Scientist: The target is a bacterial cyclophilin-like domain-containing protein: MGCAPHSTEPNPAESTENIAAMPAPAPQNSREDTANQISIRAGETVFTATLADNSSAQALKDLLRAGPLTVDLHDYNNMEKVGTLGTTLPENDERITTGPGDLILYQGNSLCIYYDTNTWDFTRLGKINGVTQAELKQALGEGDISVTLELLIPQ

The starting design is a 63-residue minibinder: MVKISREDFIEIIRELREAQKRLAAAGDPDAEFLSRFDKENAGQKGDILEIDEEKLRKALSLP

What does the site look like?

Colleague: The target's strands present aromatic Y76, Y106 and W120 alongside charged R95 and D121, with N77, D93, Q107 and N118 in loops. The binder's first helix lies against W120, R95 and D121, and its second meets W120 and both tyrosines. All structures and outcomes here are model predictions, so experiments could disagree.

Scientist: The starting design is our first baseline. With R to F at position 14 and D to I at position 38, does it lose or gain affinity?

Colleague: It loses a lot of predicted affinity. Binder R14, in the first helix, forms a salt bridge with target D121, while D38, in the second, hydrogen-bonds to target Y106 and W120. Neither hydrophobic replacement can make those bonds, and no reliable pose emerges. Either change could be responsible.

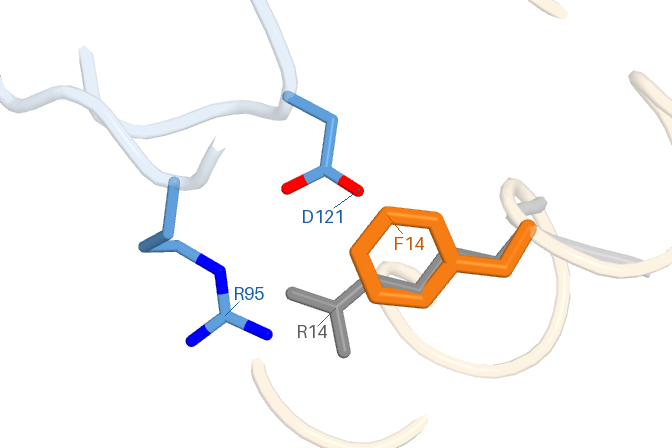
R to F at binder position 14 near target R95 and D121, with the old side chain gray, the new one orange and target residues blue. In every panel, a dashed line is a polar contact in that particular model; the text counts only contacts that most of the models share.

Scientist: Before I order G to T at position 43, does it hurt binding?

Colleague: Yes, predicted binding suffers badly. Binder G43 sits in a loop and only grazes target N77 and M79, which explains little. The variant has no dependable pose, perhaps because the loop needs a backbone shape that branched threonine resists.

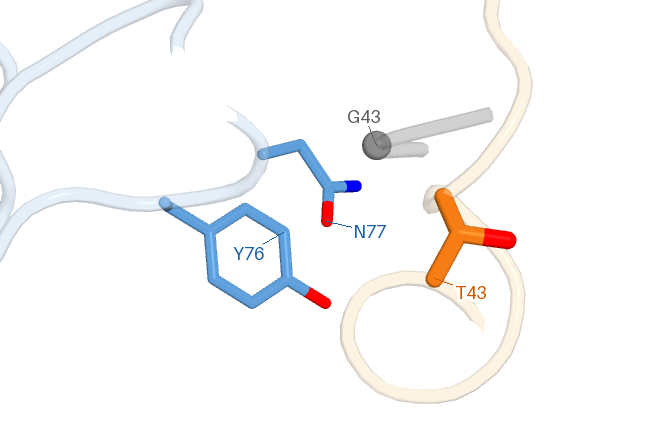
G to T at binder position 43, with target Y76 and N77.

Scientist: Does R to K at position 14, with R to I at position 17, strengthen the hold?

Colleague: No, modelled binding gets much weaker. Lysine keeps the charge at 14, but isoleucine cannot reproduce binder R17's salt bridge to target D93 or its hydrogen bond to the D121 backbone. With no trustworthy pose, I can't separate the effects.

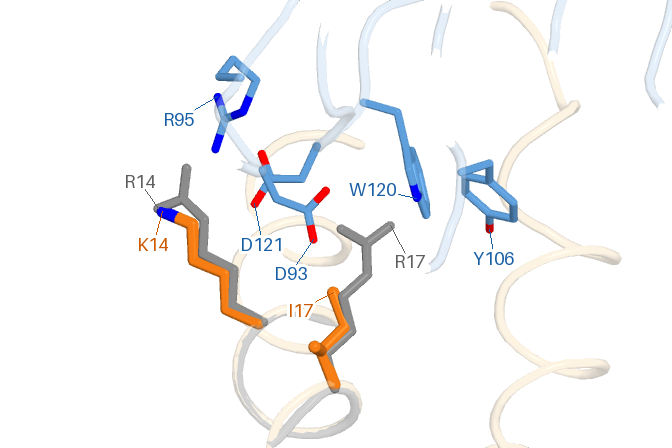
R to K at binder position 14 and R to I at 17, with target D93, R95 and D121.

Scientist: Is R to F at position 14 an upgrade by itself?

Colleague: No, a large predicted downgrade, again without a convincing pose. This change is damaging even with binder D38 intact. Phenylalanine probably leaves target D121's carboxylate facing a ring that offers no polar partner.

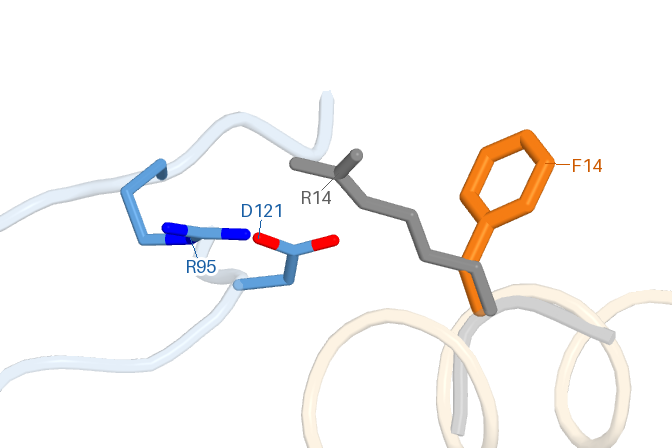
R to F at binder position 14, with target R95 and D121.

Scientist: Is R to H at position 14 worse than the baseline?

Colleague: No, it's predicted to bind better. Arginine pairs with target D121 but also brings positive charge close to target R95. Histidine, shorter and mostly neutral, hydrogen-bonds to D121 and rests against it and D93, plausibly keeping a partner without the repulsion. Elsewhere, binder E7, S35 and D38 gain contacts, while K39 stops packing against target Y76. This becomes the baseline.

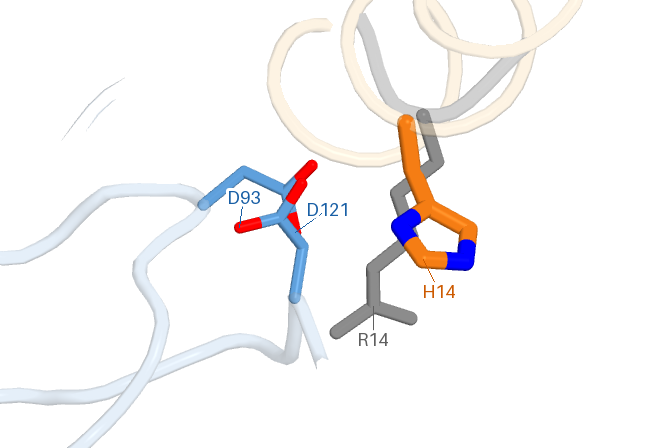
R to H at binder position 14, with target D93 and D121.

Scientist: Does I to Q at position 10, with K to F at position 39, lose or gain affinity?

Colleague: It loses heavily in the prediction, and no pose is credible. Binder I10, in the first helix, nestles against target T119, W120 and D121. K39, in the second, lies on target Y106 and bonds to it through its own backbone. A polar group at 10 or a rigid ring at 39 could disturb that fit.

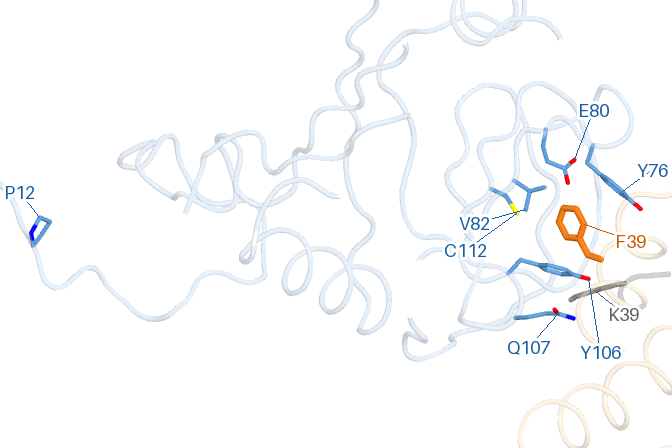
K to F at binder position 39, with target Y76, Y106 and Q107.

Scientist: If I order I to L at position 10, does binding suffer?

Colleague: Yes, severely, as modelled. Leucine matches isoleucine in size and hydrophobicity but branches farther from the backbone, and the complex has no clear pose. That suggests shape matters against target T119, W120 and D121.

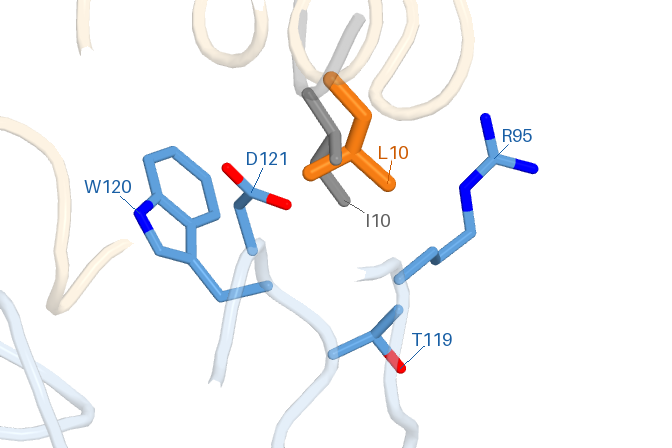
I to L at binder position 10, with target T119, W120 and D121.

Scientist: Does A to Y at position 42 tighten binding?

Colleague: No, it's expected to be far weaker. Binder A42 ends the second helix, touching target W120 while its backbone hydrogen-bonds to target N118. Tyrosine yields no reliable pose, possibly because its stiff ring cannot fit while that bond holds.

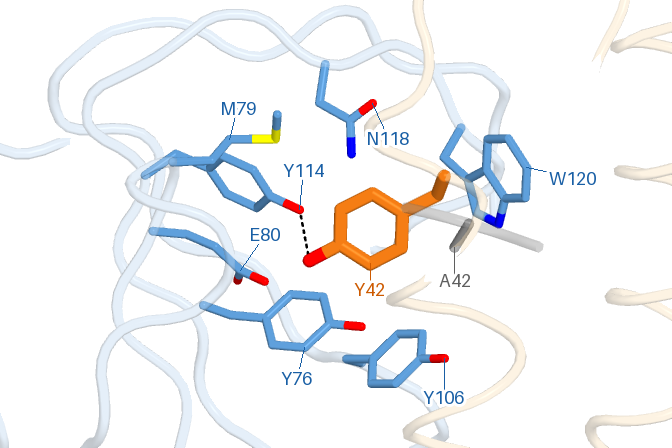
A to Y at binder position 42, with target Y106, N118 and W120.

Scientist: Is A to W at position 42 an upgrade?

Colleague: No, a steep computed downgrade, with the pose again uncertain. A second aromatic substitution supports the idea that a rigid ring sits poorly here beside target W120.

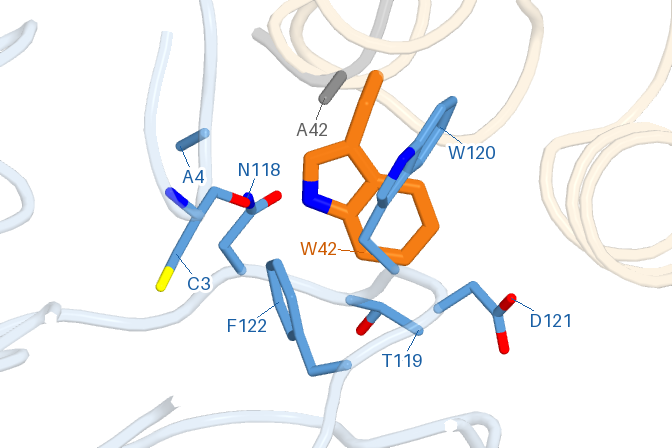
A to W at binder position 42, with target N118, W120 and F122.

Scientist: Is I to Y at position 10 worse than the baseline?

Colleague: Yes, predicted to be far worse. It has no dependable pose, and I suspect the long, flat side chain cannot occupy isoleucine's compact spot against target W120.

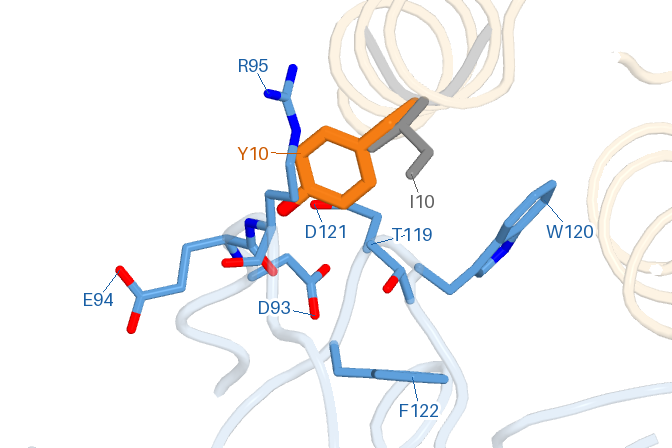
I to Y at binder position 10, with target R95, W120 and D121.

Scientist: Does I to P at position 10 gain or lose affinity?

Colleague: It loses a great deal of predicted affinity, and no pose is convincing. Besides removing isoleucine's packing, proline lacks the backbone hydrogen a helix needs, so it may distort the binder's first helix.

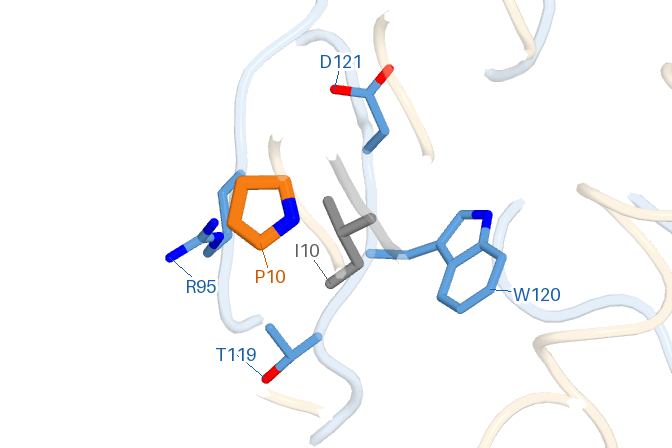
I to P at binder position 10, with target T119, W120 and D121.

Scientist: Before K to R at position 45 goes on the order sheet, does it hurt?

Colleague: No, it helps predicted binding greatly. Binder K45, in a loop, only brushes target N77 and M79. Arginine hydrogen-bonds to the N77 backbone and lies against M79. The charge is unchanged, so the benefit likely comes from its reach and broad, hydrogen-donating tip. The baseline now carries H14 and R45.

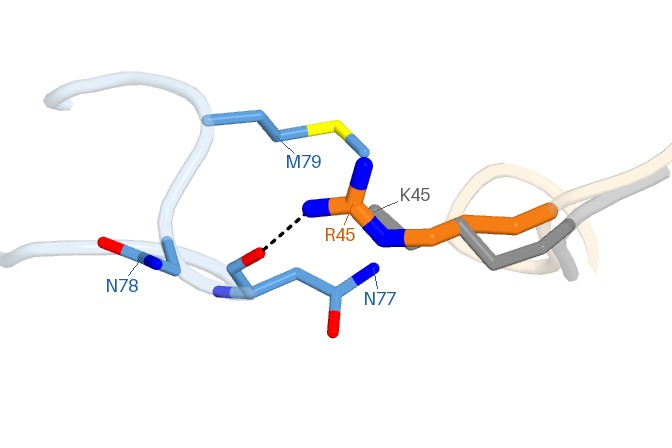
K to R at binder position 45, with target N77, N78 and M79.

Scientist: Does I to M at position 10 strengthen the hold?

Colleague: No, computed binding is much weaker. Methionine keeps isoleucine's current contacts with target R95, W120 and D121 but misses T119. Binder E7 loses its salt bridge to R95, and H14 loses its bond to D121 and its contact with D93. Isoleucine's shape seems to seat the neighboring residues too.

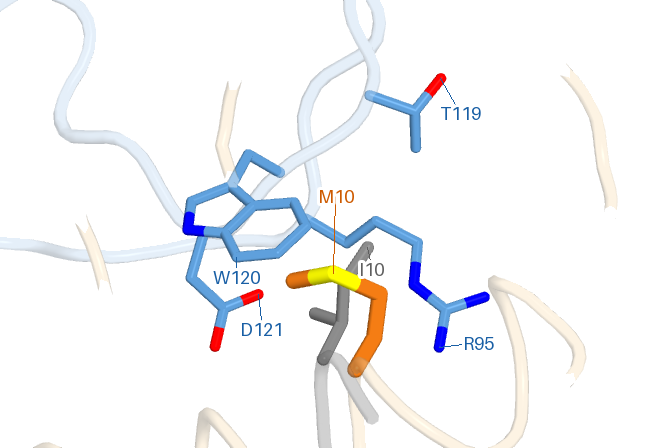
I to M at binder position 10, with target R95, T119, W120 and D121.

Scientist: Is H to R at position 14, with A to L at position 42, an upgrade?

Colleague: No, a major predicted downgrade with no trustworthy pose. Restoring arginine may revive the repulsion with target R95, and branched leucine may crowd target W120 where alanine fits. Their shares are unclear.

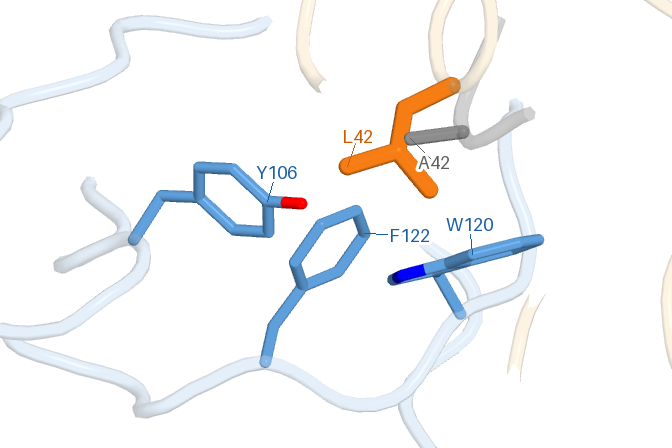
A to L at binder position 42, with target Y106, W120 and F122.

Scientist: Is I to L at position 13 worse than the baseline?

Colleague: Yes, far worse in the model. Binder I13, in the first helix, touches target W120. Leucine touches D121 too, and binder R45 gains a salt bridge to target D116. However, binder H14 loses contact with target D93, and K39 with target Q107. The interface may shift unfavorably, but these contacts don't explain so large a drop.

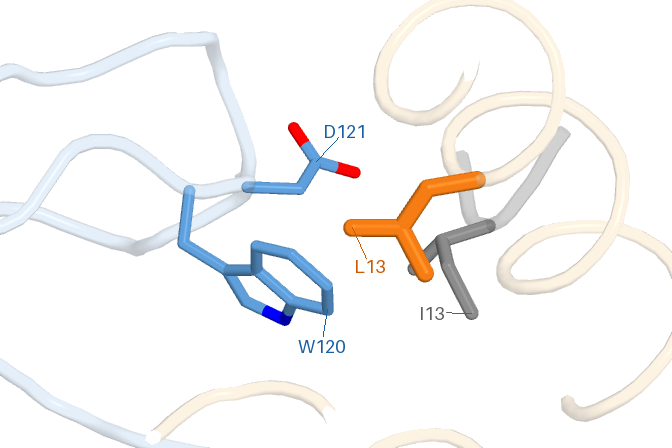
I to L at binder position 13, with target W120 and D121.

Scientist: Does E to V at position 7 lose or gain affinity?

Colleague: It's predicted to lose substantially. Valine still touches target R95 from the first helix but cannot form glutamate's salt bridge, the likeliest cause. Hydrogen bonds from binder S35 to target Q107 and from G43's backbone to target Y76 also disappear, although R45 pairs with target D116.

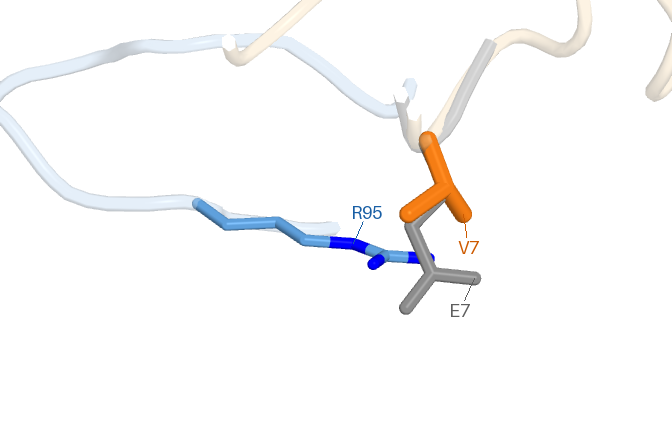
E to V at binder position 7, with target R95.

Scientist: Suppose I order I to A at position 13 with A to R at position 42. Does that hurt?

Colleague: No, it helps predicted binding. Binder A13 now only skims target W120 and D121. R42 keeps the W120 contact and the backbone bond to N118, and adds packing against target Y76 and Y106, a salt bridge to E80 and a hydrogen bond to Y114. Its flexible chain may reach polar partners where rings cannot fit. Binder R17 also switches from target D93 and D121 to E91 and Q107. Neither change earns the credit alone, and both join the baseline.

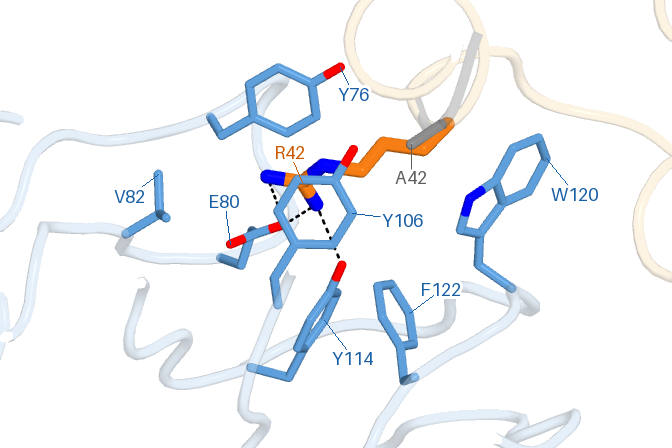
A to R at binder position 42, with target Y76, E80, Y106, Y114 and W120.

Scientist: Does H to K at position 14, with D to I at position 38, strengthen binding?

Colleague: No, it's expected to weaken sharply. Lysine forms a salt bridge with target D121 but puts positive charge back near R95. Isoleucine loses aspartate's hydrogen bonds to target Y106 and W120 and scarcely reaches either. Binder K21's salt bridge to target E91 goes too, as does S35's backbone bond to Q107. Both changes could contribute.

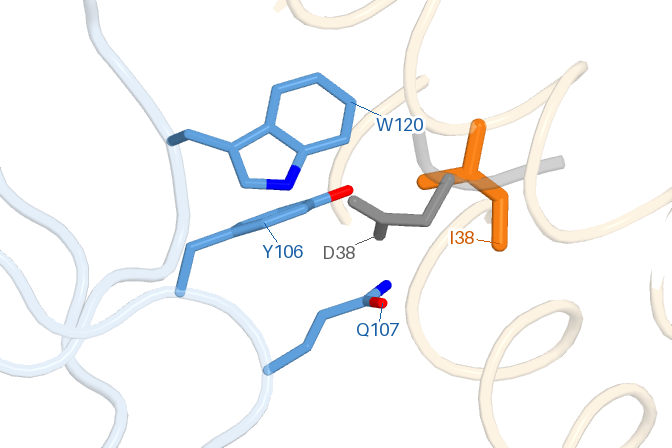
D to I at binder position 38, with target Y106, Q107 and W120.

Scientist: Which design is best overall?

Colleague: The one carrying A13, H14, R42 and R45. It has a confidently modelled interface and is predicted to bind far better than the start.

Its sequence is: MVKISREDFIEIAHELREAQKRLAAAGDPDAEFLSRFDKENRGQRGDILEIDEEKLRKALSLP

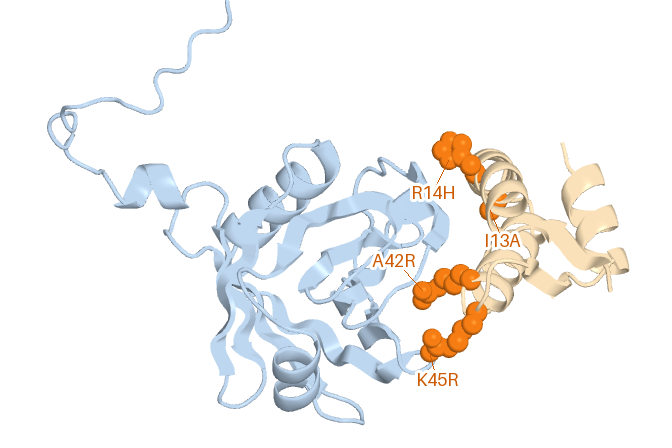
The final complex, with the target pale blue, the binder pale orange and side chains that differ from the start as orange spheres.

Scientist: What does this target want from a binder?

Colleague: The predictions favor close packing around target W120, with polar partners nearby. Binder F9, I10, D38, N41, R42 and L49 surround that ring, and position 10 prefers isoleucine to every replacement tried. On the first helix, they favor an acid at 7 for target R95, histidine at 14 for D121, and basic residues at 17 and 21 for E91.

Farther along, the best design uses D38 to bond to target Y106 and W120, flexible R42 to reach E80 and Y114, G43 in the loop, and R45 against N77 and M79. The support for R42 comes only together with A13, and D38 and R17 are never changed alone.

The predictions argue against aromatic rings at 42, threonine at 43, positive charge near target R95, and hydrophobic replacements for polar contacts. Even isoleucine to leucine is costly at both 10 and 13, so similar chemistry is no guarantee of a similar fit.